# Nanobody edits against ribosomal protein uL29

The target was large ribosomal subunit protein uL29 from Candidatus Uhrbacteria: MDANTLRTKSREILAQDLKEAQARLKELRFKLSSNQLKDVRELRELKRGIARINTILAQTSKDEAGTSV

The starting nanobody (VHH) was: QVQLVESGGGLVQAGDSLRLACAASGITLSDYSMGWFRQAPGKEREYIARIMAVLNLKYYADSVKGRYTISRDNAKNTAYLQMNSLKPEDTANYYCAASEPGKGPWAPEAYAYWGQGTQVTVSS

Backbone model:
């Protein structure tokens, strides 16, 4: 899902999907460290997706606060 | 009421392709993670693919990686499983399932809604 579609989702749905992605990422990192992960492409795609959601959540957090930090 | 209805199963020959569909009613698929599972005779239900609700990240079991593609069409409220280069060992009942985002592992227990299954038989 591209960044424009992600911006249409509620912050609650984004946060829940982020939680799922982070849990999966933790699982894959354990597999990688124990030499049990044969294909690292899923790991890379998870990292990219997590970064996209975090960027959108940071943008909407700044908008809601009116001024950042 | 939530319903998931699989279709597209059938009898095909080894090397053929087949596309399964999972039509949903009572839920909006773009708010759910979708999974596909299969169960061959005498075996336990096997996870094969998942697509995440928002990110659309796609995950596959090693047994089908490179041959199967999960997708969905939000306008039709339908998930799909494209199966290429089919083998006799792919013969099974195929089930689609939906879970709320943020649910735990990829195991069947994490899925709240299930279809009734569609049979795929691959002859040699």
């Amino acid at each position: 899902m591209d960044a424009n579609t992600l911006r249409t989702k509620s912050r609650e749905i984004l946060a829940q999907d982020l939680k799922e992605a982070q849990a999966r990422l933790k699982e894959l990192r354990f597999k990688l460290s124990s030499n049990q992960l044969k294909d690292v492409r899923e790991l890379r795609e998870l990292k990219r997706g997590i970064a996209r959601i975090n960027t959108i959540l940071a943008q909407t957090s700044k908008d809601e606060a009116g001024t950042s930090v | 009421q939530v319903q998931l209805v699989e279709s597209g199963g059938g009898l095909v020959q080894a090397g053929d392709s087949l596309r399964l569909a999972c039509a949903a009613s009572g839920i909006t698929l773009s708010d759910y993670s979708m999974g596909w599972f299969r169960q061959a005779p005498g075996k336990e239900r096997e996870y094969i693919a998942r697509i995440m609700a928002v990110l659309n990240l796609k995950y596959y079991a090693d047994s089908v990686k490179g041959r199967y593609t999960i997708s969905r069409d939000n306008a039709k409220n339908t998930a799909y499983l494209q199966m290429n280069s089919l083998k006799p060992e792919d013969t099974a009942n195929y089930y689609c399932a939906a879970s709320e985002p943020g649910k735990g592992p990829w195991a069947p227990e994490a899925y709240a809604y299930w279809g009734q299954g569609t049979q795929v038989t691959v002859s040699s």

The site was largely helical. The binder's CDR2 lay against target Asp17 and a hydrophobic surface including Leu6, Ala21, Leu46 and Ile53. CDR1 reached target Lys9, and all three CDRs met target Glu20. Numbering is sequential along each chain and follows no antibody scheme. All structures and binding effects here were computed, and only experiments could confirm them.

## 1. Lys103→Thr

Binder Lys103, in CDR3, had no consistent contact with the target. With threonine there, the design was about as likely to bind, by the model, and the starting sequence remained the working design. Thr103 also formed no lasting contact, which probably explains the indifference.

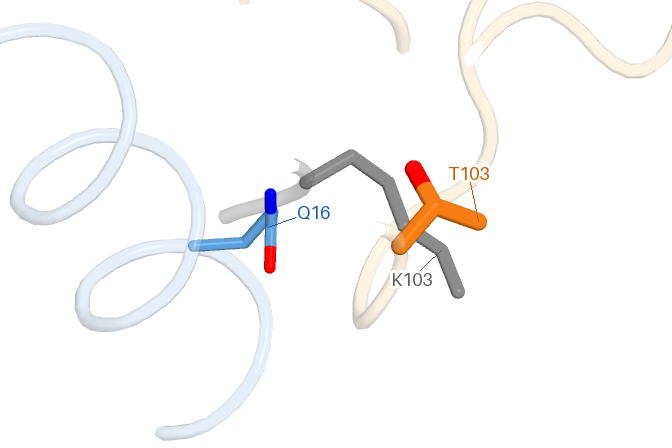
Lys103→Thr near target Gln16, with the old binder superimposed on the new pose, the old side chain gray, the new one orange and the target blue. Here and below, any dashes link polar atoms that lie close in one sampled model; the text counts only contacts that most of the models share.

## 2. Asp31→Asn and Val54→Pro

In CDR1, Asp31 formed a salt bridge with target Lys9 and touched Ile13. In CDR2, Val54 lay against target Leu6, Leu14 and Asp17, its backbone hydrogen-bonded to Asp17. The pair gave a poorer predicted binder that could not be placed reliably. Asparagine lacks the charge and proline the backbone NH, so either could have been responsible.

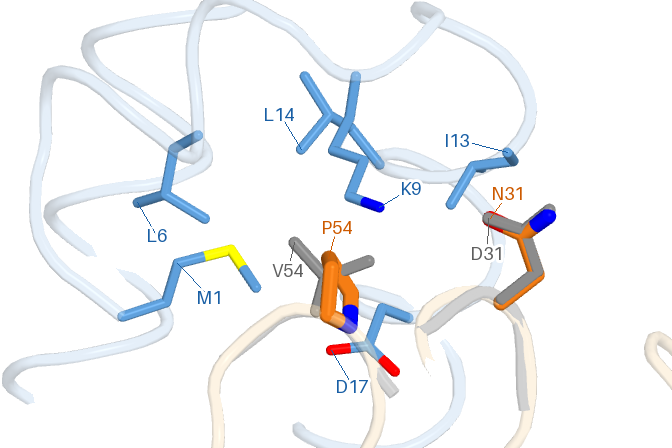
Val54→Pro and Asp31→Asn, overlaid on the earlier pose, with target Leu6, Lys9, Ile13 and Asp17.

## 3. Ser30→Val and Ala53→Asp

Ser30 in CDR1 hydrogen-bonded to target Lys9, while Ala53 in CDR2 grazed target Met1 and Asp17. By the model, the edited design was less likely to bind. Its position on the target was uncertain. Losing the hydroxyl or bringing a carboxylate near Asp17 may have hurt, but the edits were not tested separately.

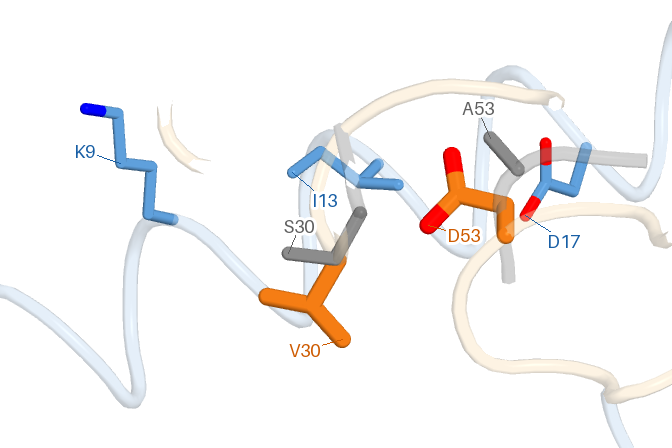
Ala53→Asp and Ser30→Val with target Lys9, Ile13 and Asp17.

## 4. Val54→Ala and Gly104→Ile

Binder Val54 touched target Leu6, Leu14 and Asp17, whereas Gly104 in CDR3 had no stable partner. This combination was a better predicted binder and became the working design.

Ala54 gave up the leucines but kept its packing and backbone hydrogen bond with Asp17, and Ile104 made no consistent contact. Binder Gly102 gained a backbone hydrogen bond to target Glu20, while binder Met52 lost touch with Asp17. The loops may have settled differently, though neither edit can be credited alone.

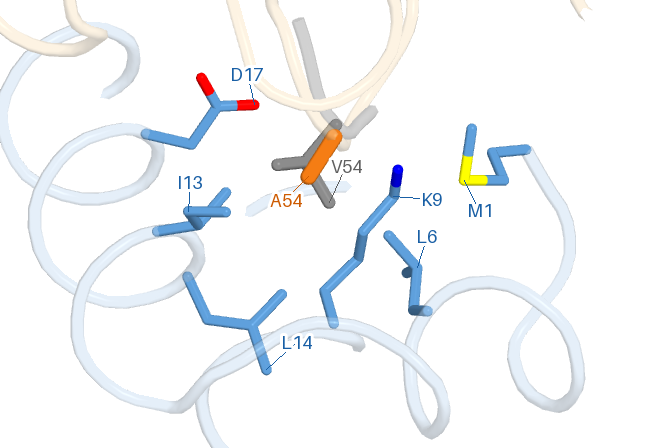
Val54→Ala with target Leu6, Leu14 and Asp17.

## 5. Met52→Tyr

Met52 in CDR2 rested against target Glu20 and Ala21. Tyrosine made the design a much poorer predicted binder, with no dependable placement. A rigid phenol ring probably could not fit where flexible methionine lay along the helix.

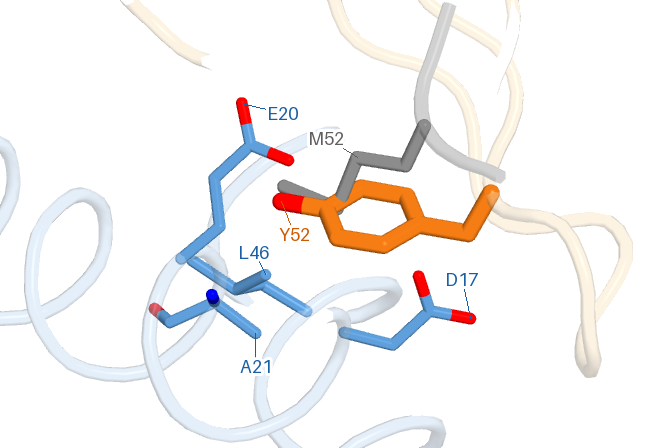
Met52→Tyr with target Asp17, Glu20, Ala21 and Leu46.

## 6. Gly102→Phe

The backbone of Gly102 in CDR3 hydrogen-bonded to target Glu20. The edit left the design less likely to bind, by the model. Phe102 lay against target Gln16 and Lys19, but the bond to Glu20 disappeared, as did those from binder Ser33 to Glu20 and from binder Leu55 to the backbone of target Met1. The added packing apparently did not repay these losses.

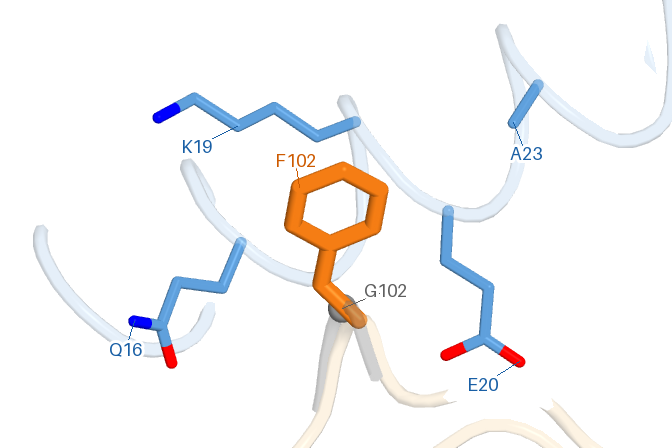
Gly102→Phe with target Gln16, Lys19 and Glu20.

## 7. Ala53→Ser and Tyr59→Trp

In CDR2, the Ala53 backbone hydrogen-bonded to target Asp17, and Tyr59 hydrogen-bonded to target Glu20 while leaning on Arg24. A poorer predicted binder resulted. Ser53 added a side-chain bond to Asp17, but Trp59 kept only the Arg24 contact. Binder Leu55 also lost its bond to target Met1, and binder Pro101 left target Gln16. Removing the tyrosine hydroxyl was a plausible cause, although it was not isolated.

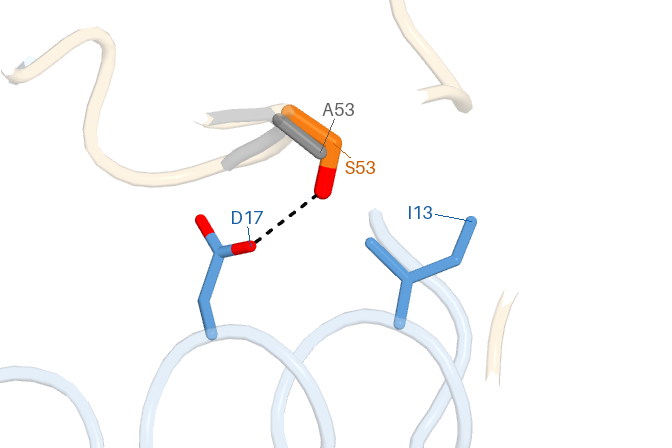
Ala53→Ser with target Ile13 and Asp17.

## 8. Arg50→Tyr

Arg50 in CDR2 formed a salt bridge with target Glu20. The model rated the tyrosine design less likely to bind. Tyr50 touched and hydrogen-bonded to Glu20, and CDR3 gained backbone bonds to target Gln16, but binder Tyr59 lost its bond to Glu20. A neutral donor seemed an inadequate substitute for a positive charge beside this carboxylate.

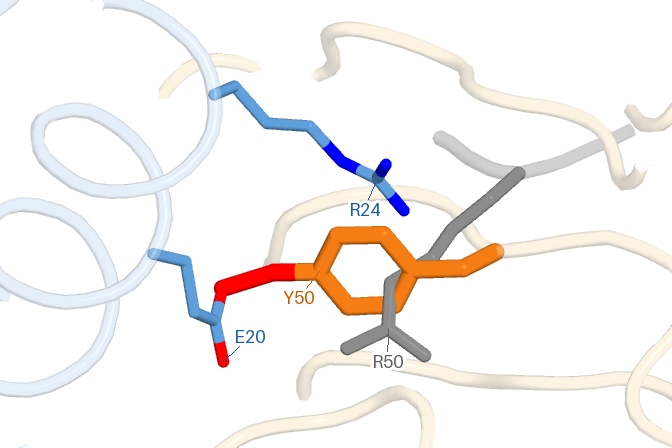
Arg50→Tyr with target Glu20 and Arg24.

## 9. Leu55→Arg

Leu55 in CDR2 nestled against target Leu6, Gly49 and Ile53, with backbone hydrogen bonds to target Met1 and Asp17. With arginine, the design was far less likely to bind, by the model, and no reliable arrangement emerged. Burying a charge in this hydrophobic patch was the probable cost.

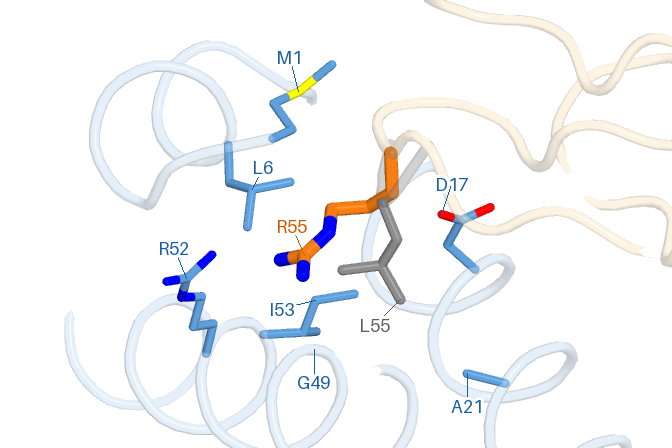
Leu55→Arg, overlaid on the earlier pose, with target Leu6, Gly49, Arg52 and Ile53.

## 10. Asn56→Phe

Asn56 in CDR2 only brushed target Met1. Replacing it gave a poorer predicted binder. Phe56 found no stable partner, binder Leu55 lost its contacts with target Met1 and Leu6, and binder Ser33 lost its bond to target Glu20. The ring may have displaced its neighbours while contributing little itself.

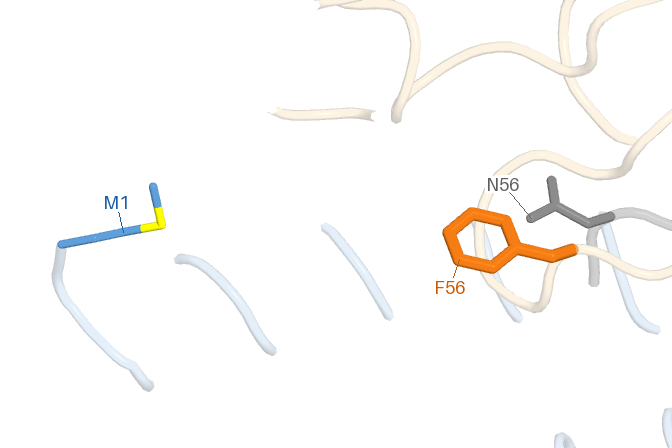
Asn56→Phe with target Met1.

## 11. Leu55→Ile and Leu57→Phe

Binder Leu55 occupied the patch at target Leu6, Gly49 and Ile53, while Leu57, also in CDR2, touched target Glu45 and Leu46. The design was a comparable predicted binder, and neither edit was kept.

Ile55 retained Gly49 and Ile53 but not Leu6, and Phe57 met target Glu42 and Leu46. Binder Lys65 gained a salt bridge to Glu42, while binder Ser30 and Ser33 lost their hydrogen bonds to the target. Gains and losses may have cancelled.

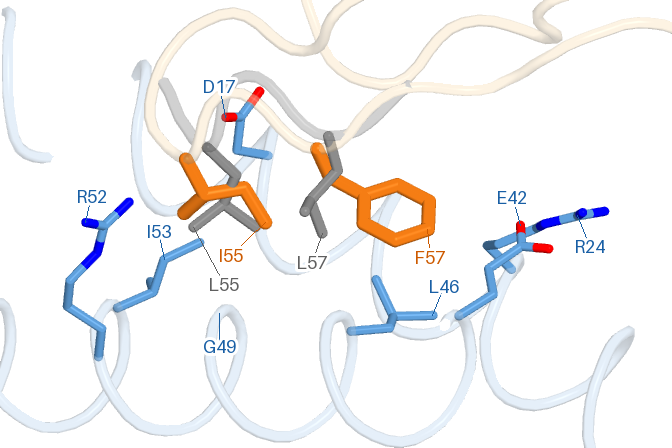
Leu55→Ile and Leu57→Phe with target Glu42, Leu46, Gly49 and Ile53.

## 12. Leu57→His

Binder Leu57 lay against target Glu45 and Leu46. Histidine made the nanobody more likely to bind, by the model, and joined the working design.

His57 kept the Leu46 contact and both touched and hydrogen-bonded to target Glu42. Framework Asp62 gained a salt bridge with target Lys31, although binder Leu55 lost its bond to target Met1. A ring able to pack and donate a hydrogen bond probably suited this partly acidic, partly hydrophobic surface.

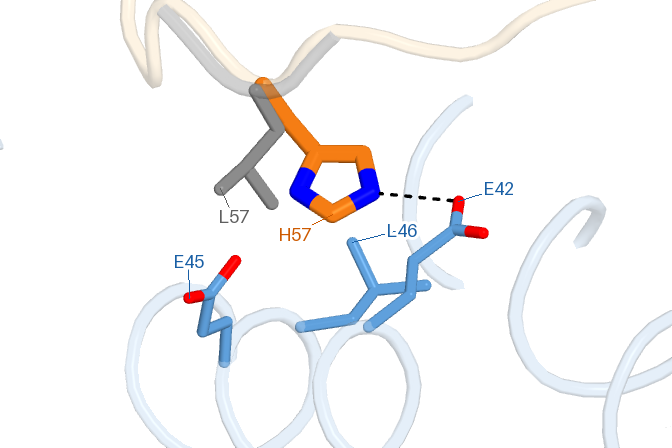
Leu57→His with target Glu42, Glu45 and Leu46.

## 13. Met52→Phe

Binder Met52 contacted target Glu20 and Ala21. The phenylalanine design was a far poorer predicted binder. Phe52 kept those contacts and added target Asp17 and Leu46, while the packing of binder Ala54 shifted from Asp17 to target Lys9. The contacts alone did not explain so large a drop, but as with tyrosine, the ring may have crowded the loop.

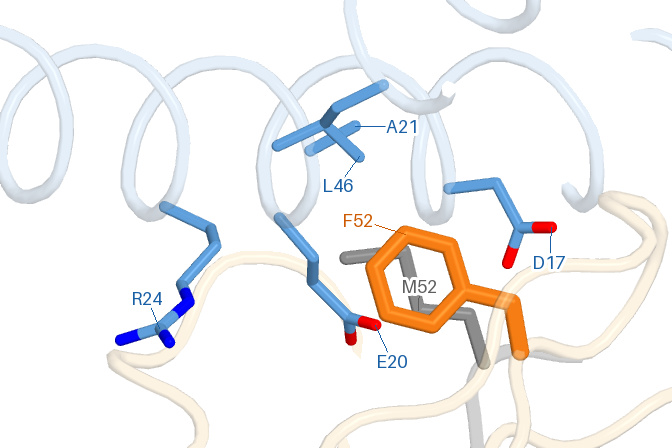
Met52→Phe with target Asp17, Glu20, Ala21 and Leu46.

## 14. Ser30→Pro

Binder Ser30 hydrogen-bonded to target Lys9 through both backbone and side chain. Binding became less likely with proline, by the model. Only the backbone bond survived, suggesting that the hydroxyl mattered, although proline could also have constrained CDR1.

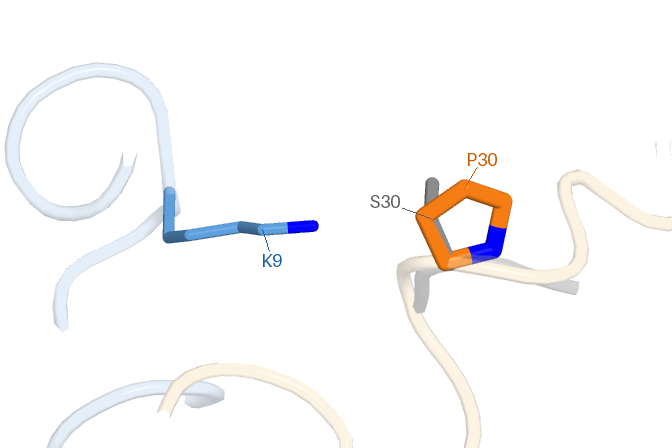
Ser30→Pro with target Lys9.

## 15. Lys58→Ala

Lys58 in CDR2 made only glancing contact with target Glu42. Shortening it produced a better predicted binder, which became the working design. Ala58 remained just as peripheral, but binder Met52 now also reached target Arg24 and Leu46. The benefit was probably indirect, through the way CDR2 sat against the helices.

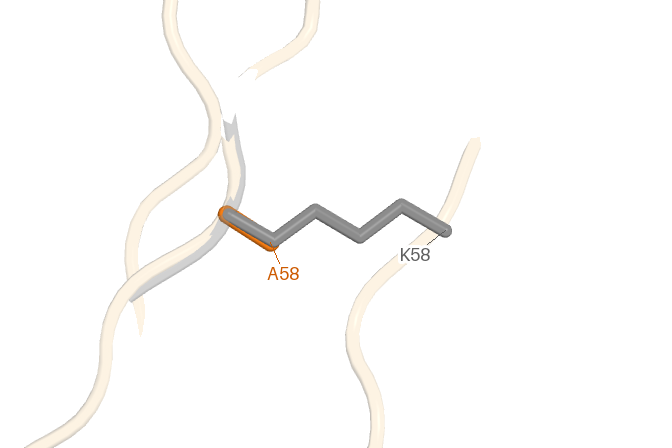
Lys58→Ala, with no target residue near enough to be drawn.

## 16. Met52→Phe with Ala58 present

Binder Met52 now lay among target Glu20, Ala21, Arg24 and Leu46. By the model, phenylalanine again made binding far less likely. The ring exchanged Arg24 for target Asp17, and binder Ser33, Ala54 and Asn56 lost contacts with target Glu20, Asp17 and Met1, respectively. This supported the inference that the space suited a flexible chain over an aromatic ring.

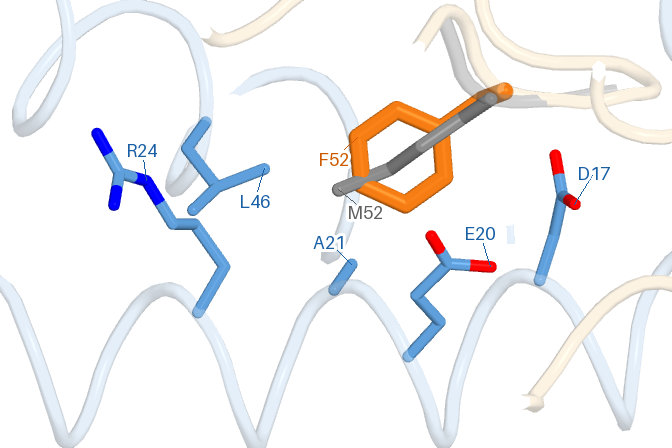
Met52→Phe with target Asp17, Glu20, Ala21, Arg24 and Leu46.

## 17. His57→Arg

Binder His57 hydrogen-bonded to target Glu42 and rested against Glu42 and Leu46. Arginine yielded a poorer predicted binder. Arg57 left both partners for packing and a salt bridge with target Glu45. That probably exposed ion pair seemed worth less than histidine's combination of polar and hydrophobic contact.

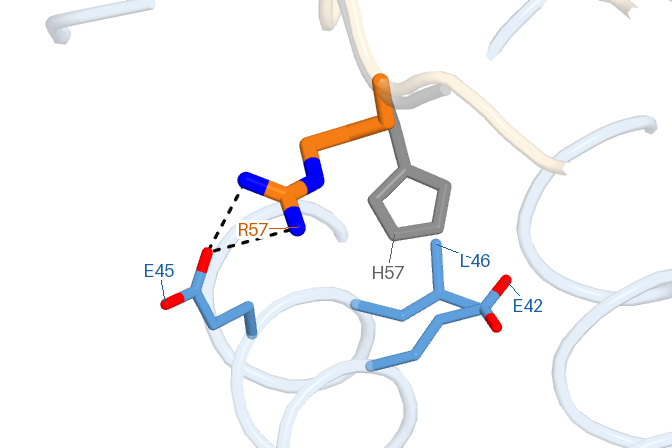
His57→Arg with target Glu42, Glu45 and Leu46.

## The resulting design and the target's preferences

The best design carried Val54→Ala, Leu57→His, Lys58→Ala and Gly104→Ile. It was a far better predicted binder than the start, and its interface was modelled with moderate confidence.

Its sequence was: QVQLVESGGGLVQAGDSLRLACAASGITLSDYSMGWFRQAPGKEREYIARIMAALNHAYYADSVKGRYTISRDNAKNTAYLQMNSLKPEDTANYYCAASEPGKIPWAPEAYAYWGQGTQVTVSS

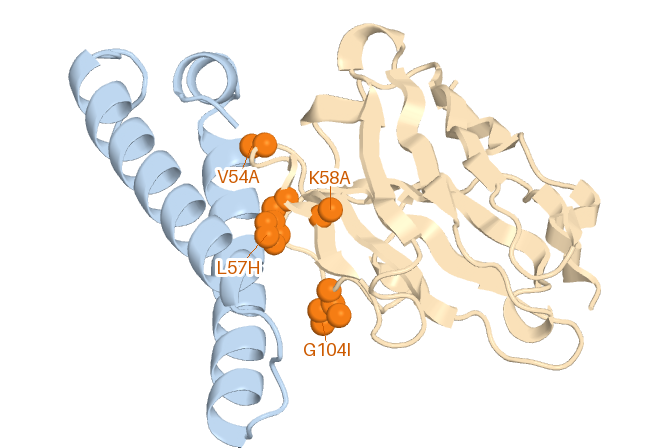
The final complex, with the target pale blue, the binder pale orange and the side chains changed from the start shown as orange spheres.

The predictions favored an interface carried by CDR2: positive Arg50 against target Glu20, flexible Met52 between the helices, an aliphatic residue at 55 against target Gly49 and Ile53, and His57 spanning target Glu42 and Leu46. They also favored alanine at binder position 58, and at 54 when paired with Ile104. Binder Ser30 and Asp31 supplied polar support at target Lys9, as did binder Ser33, Tyr59 and Gly102 at target Glu20.

The predictions argued most strongly against aromatic rings at binder position 52 and arginine at 55. They also disfavored phenylalanine at 56 or 102, proline at 30, arginine at 57 and replacing the charge at 50 with tyrosine.